An aspartate lying just beyond a pair of exposed leucines marked out this site, a negative charge beside an oily patch. The target was profilin from the TACK group of archaea, and the binder was a nanobody.

Target sequence: MAQQTKKQLVHDLDFDLIFECSDSIRFVGICTTHGQLLDAKYRNGISPLLSDSGLQFSVMKSSIRHATRLDPEGNLGKPEYSITSYENVKRATIPIDSHLLLLVSFEKKADEGVIMKKILEIIKFSS

Starting nanobody: QVQLVESGGGLVQAGASLRLSCAASGSIFTSFFNGMGWYRQAPGKQRELVAAIYGDGGYINYADSVKGRFTISRDRAKNMVYLQMNSLKPEDTAVYYCNFRPWSNGEFRDSWGQGTQVTVSS

This is the structural model for those sequences.
Amino acid sequence: MAQQTKKQLVHDLDFDLIFECSDSIRFVGICTTHGQLLDAKYRNGISPLLSDSGLQFSVMKSSIRHATRLDPEGNLGKPEYSITSYENVKRATIPIDSHLLLLVSFEKKADEGVIMKKILEIIKFSS
Amino acid sequence: QVQLVESGGGLVQAGASLRLSCAASGSIFTSFFNGMGWYRQAPGKQRELVAAIYGDGGYINYADSVKGRFTISRDRAKNMVYLQMNSLKPEDTAVYYCNFRPWSNGEFRDSWGQGTQVTVSS
Repeated sequence: MAQQTKKQLVHDLDFDLIFECSDSIRFVGICTTHGQLLDAKYRNGISPLLSDSGLQFSVMKSSIRHATRLDPEGNLGKPEYSITSYENVKRATIPIDSHLLLLVSFEKKADEGVIMKKILEIIKFSS
Repeated sequence: QVQLVESGGGLVQAGASLRLSCAASGSIFTSFFNGMGWYRQAPGKQRELVAAIYGDGGYINYADSVKGRFTISRDRAKNMVYLQMNSLKPEDTAVYYCNFRPWSNGEFRDSWGQGTQVTVSS
């Protein structure tokens, strides 16, 4: 059984479900809100745009951006996602719960609205 | 190539303590990200997560069945990860496997040890 299921040490999210949201998705990862990468995968055949150290820096920056978007008064409700569009790639940060962030990158041509809608449905059903 | 060697298993009575060690050969701690953990498999059962640790202890996860009794830790300088098992119960009887998941070349890659037997008699 364990050899036939996705091996996830710290979370229940199935990365295959995220990748199925769009063929344009390049990378899926989960980090803590303090920038510790816990699990991640590039789609097979993708050449990473970032080095390993560049990815570490990017994950740290994503956690910082998430922290800066929290409304301390709570009037806006919890943030659901943010997207940064770079010249060569789009990246989304999606809170899963109070401790974890989902990081997704996808091709520049992708329709981010469609992708985010599908991802949010998966996260809400997986709770 | 990374190799993992577990040690510290054995036969003990219920209520006793054991400390499992996992020694890694090779450069397992040169990655900026890595995860290490302990899994166990009892006869006729599926392999299950016992404990996982990331970084220098910044994120640690335990199975509910071992919380408060088991403690995972790591020693980066010695390339070691440990599982302190206190208040052992017969249901803790299993082969315990060390798992190392370094980030390398675009993915986390699992490496497994050969396992160490822990047997807890009533």

None of these nanobodies was made or assayed; all structures and binding effects were predictions. Numbering runs sequentially along each chain, not by an antibody scheme. Mutated residues always belong to the binder, and their partners to the target. The starting design was the first baseline.

The first mutant put histidine in place of Tyr54, tyrosine in place of Asn61 and leucine in place of Phe108. In CDR2, Tyr54 had touched target Leu9, Val10 and Leu38, hydrogen-bonding to the Leu38 backbone, while Asn61 grazed Val10. In CDR3, Phe108 had covered Leu37 through Ala40. Predicted affinity fell sharply. No reliable pose emerged, perhaps because two large rings had left the hydrophobic patch.

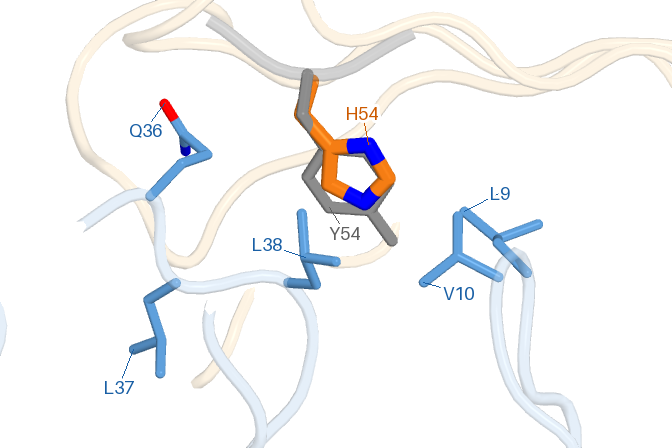
Histidine (orange) in place of Tyr54 (gray), overlaid on the baseline pose near target Leu9, Val10 and Leu38 (blue). The close-ups each come from a single predicted structure, whose polar contacts are dashed; a bond that most other predictions lack is treated as absent in the text.

Next came arginine in place of Asn61, tyrosine in place of Trp103 and serine in place of Asn105. Trp103, in CDR3, had rested against target Ala40, Tyr42 and Leu55 and hydrogen-bonded to Asp52; the asparagines only brushed the target. This mutant badly underperformed in silico. It could not be placed with confidence, and the lost indole was a plausible cause.

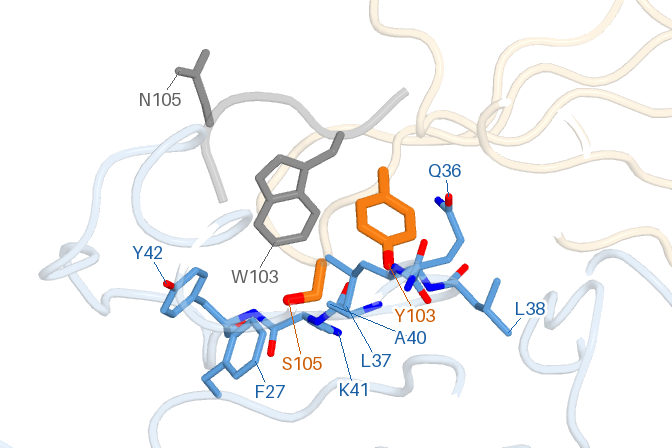
Tyrosine in place of Trp103 and serine in place of Asn105, overlaid near target Ala40 and Tyr42.

Another mutant carried methionine in place of Phe32, isoleucine in place of Phe33 and alanine in place of Gly106. Both CDR1 rings had met target Gln56, with Phe33 also reaching Leu37, Leu55 and Val59, while Gly106 skimmed Lys41, Tyr42 and Asp52. It was predicted to bind much worse. Its position was uncertain; aliphatic chains may have covered the helix less well than rings.

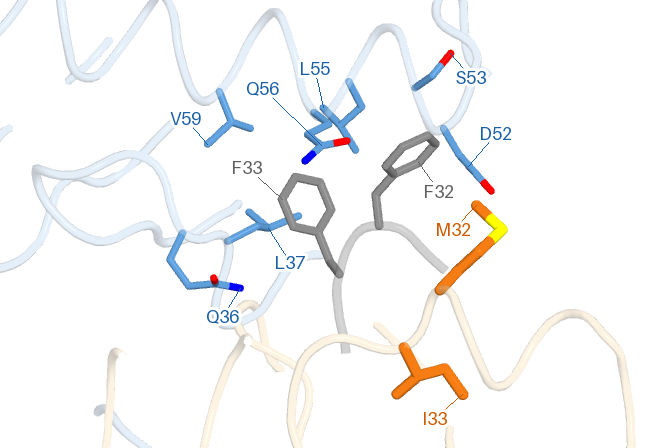
Methionine in place of Phe32 and isoleucine in place of Phe33, overlaid near target Leu55, Gln56 and Val59.

Earlier in CDR1 came threonine in place of Ile28, leucine in place of Phe29 and asparagine in place of Thr30, none of which had touched the target consistently. Predicted affinity rose, and this became the baseline. The new residues made no lasting contacts either, leaving the gain unexplained.

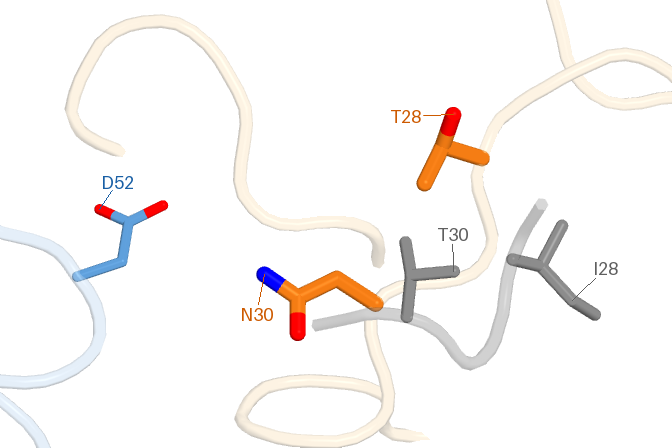
Asparagine in place of Thr30 and threonine in place of Ile28, with target Asp52.

That baseline received valine in place of Tyr54 and aspartate in place of Glu107. Tyr54 now lay against target Gln36 and Leu38, and Glu107 formed a salt bridge with Lys41. Predicted affinity decreased greatly. There was no dependable pose, but both shorter side chains may have struggled to reach their partners.

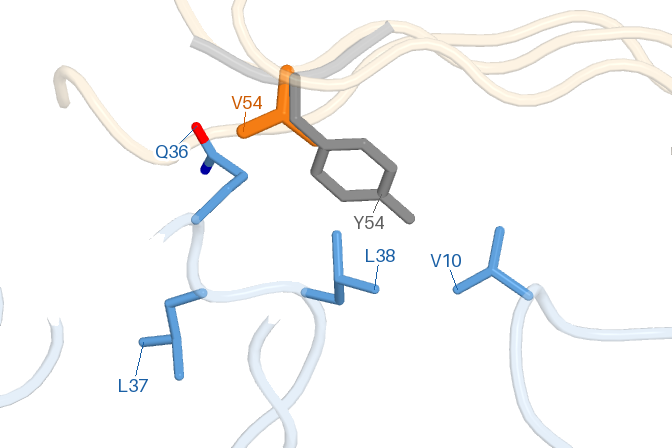
Valine in place of Tyr54, overlaid near target Gln36 and Leu38.

Phenylalanine in place of both Tyr54 and Tyr59 was combined with methionine in place of Phe108. The tyrosines had shared target Gln36 and Leu38, Tyr59 also touched Thr32, and Phe108 lay on Leu37, Asp39 and Ala40. The combination was expected to hurt considerably. With no settled pose, the missing hydroxyls could not be weighed against the missing CDR3 ring.

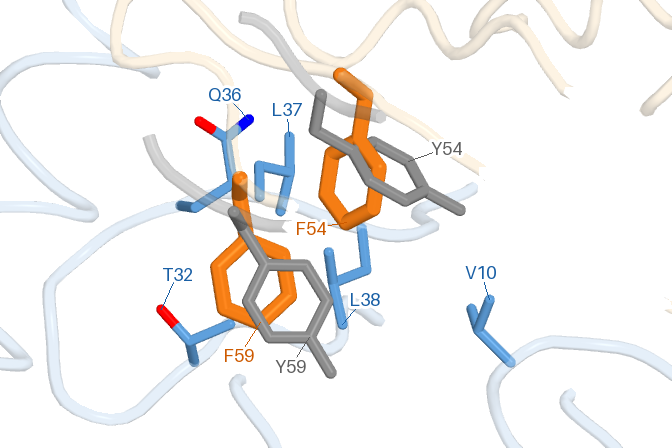
Phenylalanine in place of Tyr59 and Tyr54, overlaid near target Thr32, Gln36 and Leu38.

The following mutant had leucine in place of Phe32, asparagine in place of Tyr59 and tyrosine in place of Arg101. Phe32 had touched target Gln56, and Tyr59 had touched Thr32, Gln36 and Leu38. Arg101, in CDR3, had paired with Asp39, the aspartate beside the leucines, and hydrogen-bonded to the Leu38 backbone. Predicted affinity fell steeply. No clear binding mode remained, possibly because a charge pair and two packing rings went together.

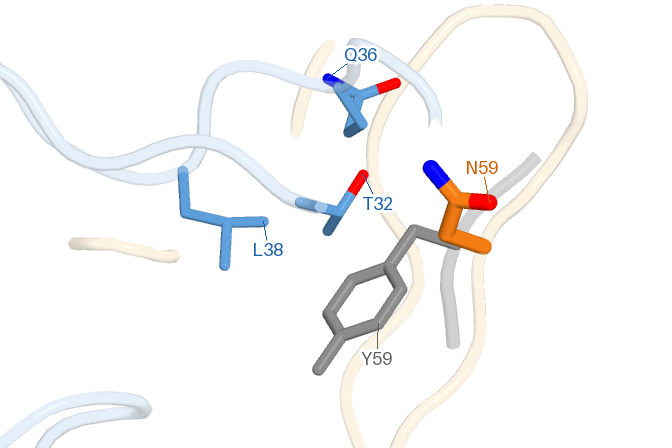
Asparagine in place of Tyr59, overlaid near target Thr32, Gln36 and Leu38.

Arginine in place of Phe33 came with glutamate in place of Gly106. Phe33 had contacted target Leu37, Asp52 and Leu55, and Gly106 shared a main-chain hydrogen bond with Tyr42. In silico, the pair underperformed by a wide margin. The complex was poorly defined; a charge may have suited the leucines badly, or a side chain may have crowded the backbone contact.

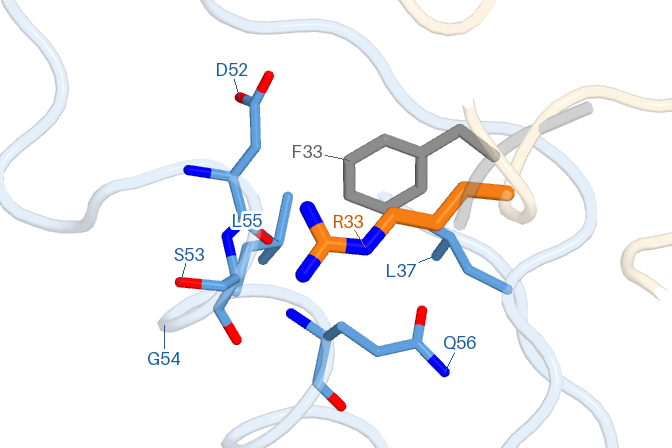
Arginine in place of Phe33, overlaid near target Leu37, Asp52 and Leu55.

Methionine was then put in place of both Glu107, the partner of target Lys41, and Phe108, which covered Leu37, Asp39 and Ala40. A large decrease in predicted affinity followed. No trustworthy pose was found. A flexible chain may have been a poor substitute for the flat ring, though the glutamate's charge was also gone.

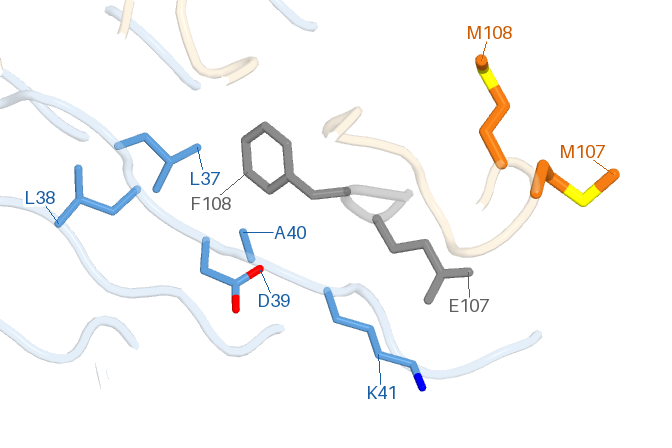
Methionine in place of Phe108 and Glu107, overlaid along target Leu37 through Lys41.

Tyrosine in place of Phe32 accompanied isoleucine in place of both Trp103 and Gly106. Phe32 had met target Gln56, Trp103 had engaged Ala40, Tyr42, Asp52 and Leu55, and Gly106 had bonded to the Tyr42 backbone. The mutant was predicted to bind far worse, and its placement was unresolved. Isoleucine lacks the indole's hydrogen-bond donor and glycine's backbone freedom, and either loss could have mattered.

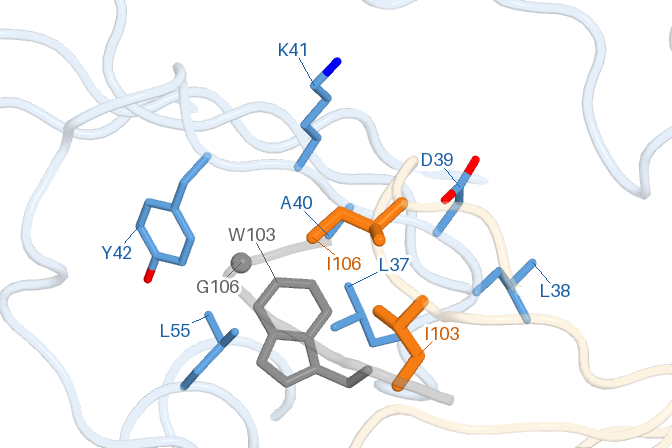
Isoleucine in place of Trp103 and Gly106, overlaid near target Ala40, Tyr42 and Leu55.

Lysine in place of Tyr59 and glutamine in place of Gly106 changed the ring on target Thr32, Gln36 and Leu38 and the glycine beside Tyr42. Predicted affinity fell a long way. No convincing pose was available, so lost aromatic packing and a crowded loop remained conjectures.

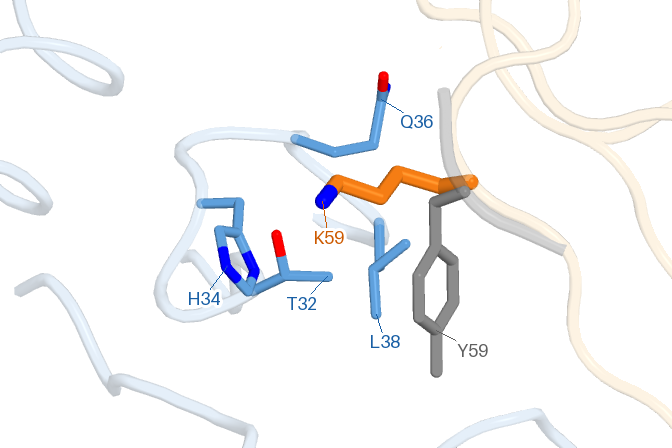
Lysine in place of Tyr59, overlaid near target Thr32, Gln36 and Leu38.

Another combination was tryptophan in place of Phe33, tyrosine in place of Ala52 and valine in place of Phe108. Both phenylalanines had leaned on target Leu37, among other residues, while Ala52 in CDR2 scarcely reached Val10. These mutations were expected to hurt severely. The pose was indeterminate, perhaps reflecting excess bulk at the first two positions or too little at the third.

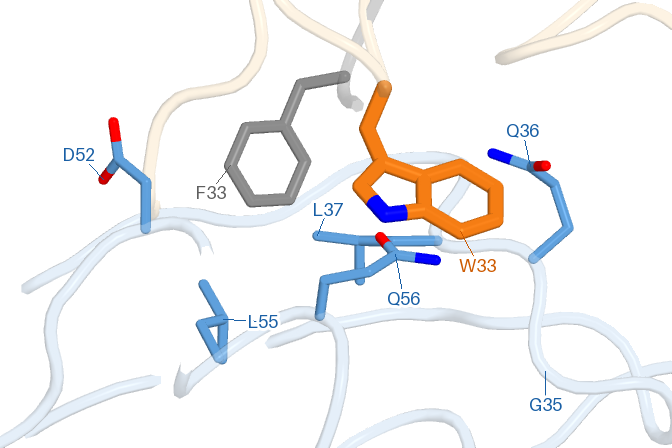
Tryptophan in place of Phe33, overlaid near target Leu37, Asp52 and Leu55.

Serine in place of Gly35 (CDR1) and arginine in place of Gly58 (CDR2) altered two residues without stable target contacts. This mutant outperformed the baseline in silico and replaced it. Arg58 only brushed target His34, and Ser35 found no steady partner. Elsewhere, binder Phe33 gained target Gln36 and Val59, and framework Leu49 gained Gln8. Binder Tyr54 lost Gln36, Asn61 lost Val10, and Arg101 lost its bond to the Leu38 backbone. The benefit may have come indirectly, through a resettled interface.

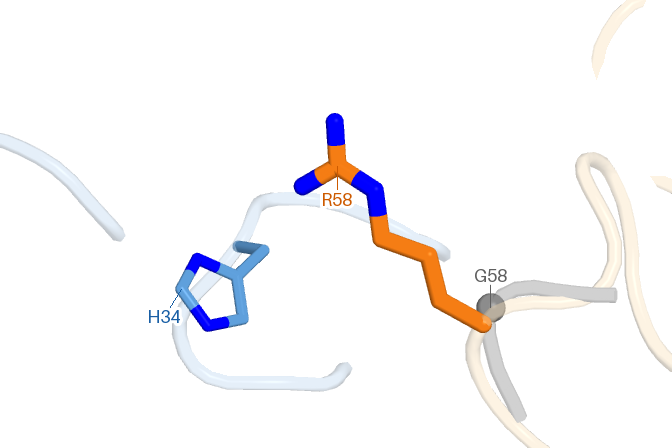
Arginine in place of Gly58 near target His34, with the earlier binder overlaid on the new pose.

Onto this baseline went phenylalanine in place of Tyr54 and glutamine in place of Glu107. Tyr54 had been touching target Val10 and Leu38, while Glu107 no longer had a regular partner. Predicted affinity increased, and both mutations were kept. Phe54 retained those contacts and added Leu9. Binder Leu49 also reached Leu9, and Asn61 hydrogen-bonded to the backbone of target Gln8 and Leu9, although binder Tyr59 lost Val10. A nonpolar ring plausibly suited these aliphatic neighbours, but its effect was not separated from the glutamine's, and Phe54 had earlier appeared in an underperforming combination.

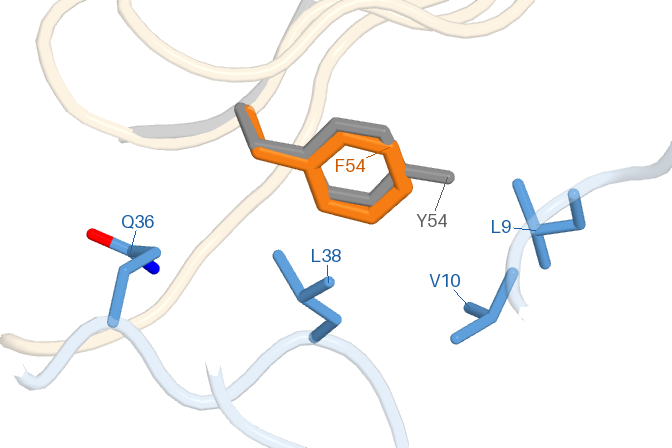
Phenylalanine in place of Tyr54, with target Leu9, Val10 and Leu38.

Then came isoleucine in place of Thr28, arginine in place of Phe32 and glycine in place of Gln107. Of these, only Phe32 had steady contacts, with target Ser53 and Gln56. The mutant was predicted to bind much worse. Arg32 hydrogen-bonded to the backbone of target His34, made a backbone hydrogen bond with Gln36 and touched Met60. Binder Phe54 gained Gln36 as Phe33 lost it, and both Leu49 and Phe54 left target Leu9. The new polar contacts apparently did not repay the lost packing.

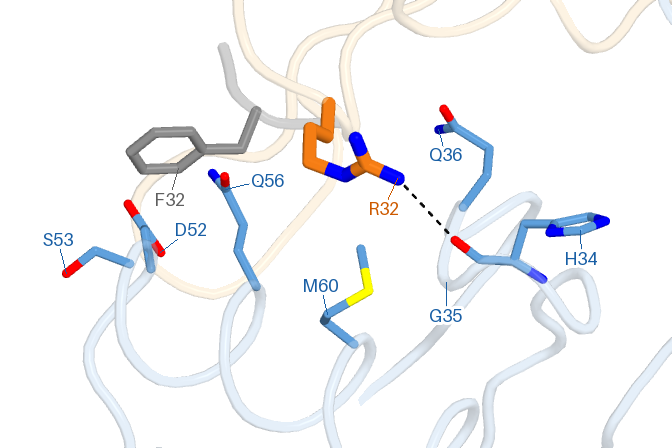
Arginine in place of Phe32, with target His34, Gln36, Gln56 and Met60.

Leucine in place of Ala52 was paired with histidine in place of Trp103. Ala52 had grazed target Leu9, whereas Trp103 spanned Leu37, Ala40, Tyr42 and Leu55 and hydrogen-bonded to Asp52. Predicted affinity decreased sharply. No reliable pose resulted; histidine may have been too small for that surface, or leucine too large for its position.

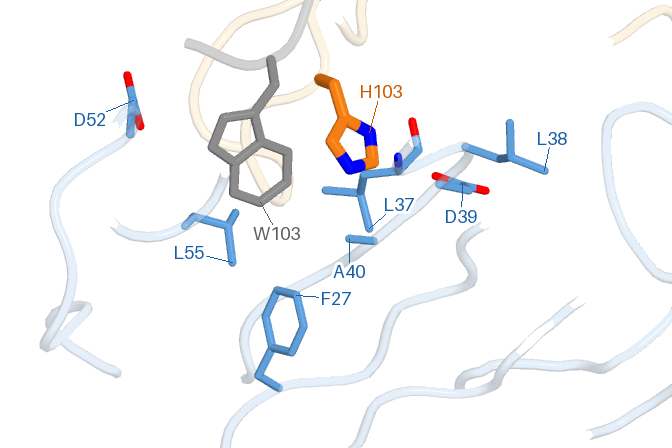
Histidine in place of Trp103, overlaid near target Leu37, Ala40, Asp52 and Leu55.

The best design overall carried Thr28, Leu29, Asn30, Ser35, Phe54, Arg58 and Gln107. It far outperformed the start in silico, with an interface modelled at moderate confidence.

Final nanobody: QVQLVESGGGLVQAGASLRLSCAASGSTLNSFFNSMGWYRQAPGKQRELVAAIFGDGRYINYADSVKGRFTISRDRAKNMVYLQMNSLKPEDTAVYYCNFRPWSNGQFRDSWGQGTQVTVSS

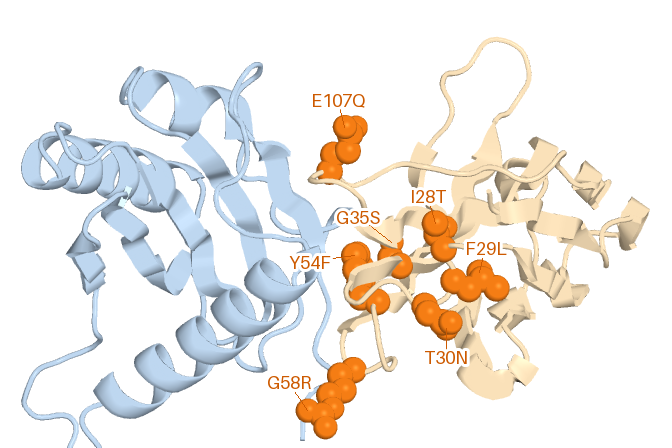
The final complex, with the target pale blue, the binder pale orange and side chains that differ from the start as orange spheres.

The predictions favored a binder that laid aromatic rings across this site: Phe32 and Phe33 on the target helix around Gln56, Phe54 on Leu9, Val10 and Leu38, Tyr59 on Thr32, Leu38 and Leu100, and Phe108 along Leu37 through Ala40. Binder Trp103 supplied both broad packing and a hydrogen bond to target Asp52, while Arg101 supplied the positive charge for Asp39. Binder Asn61, Asn105 and the small Gly106 added hydrogen bonds involving backbone atoms.

The predictions disfavored combinations that exchanged these rings for smaller, aliphatic or charged side chains, or that enlarged binder Ala52 or Gly106, although no mutation was examined alone. They favored keeping the aromatic core and its salt bridge while varying the loop residues around them.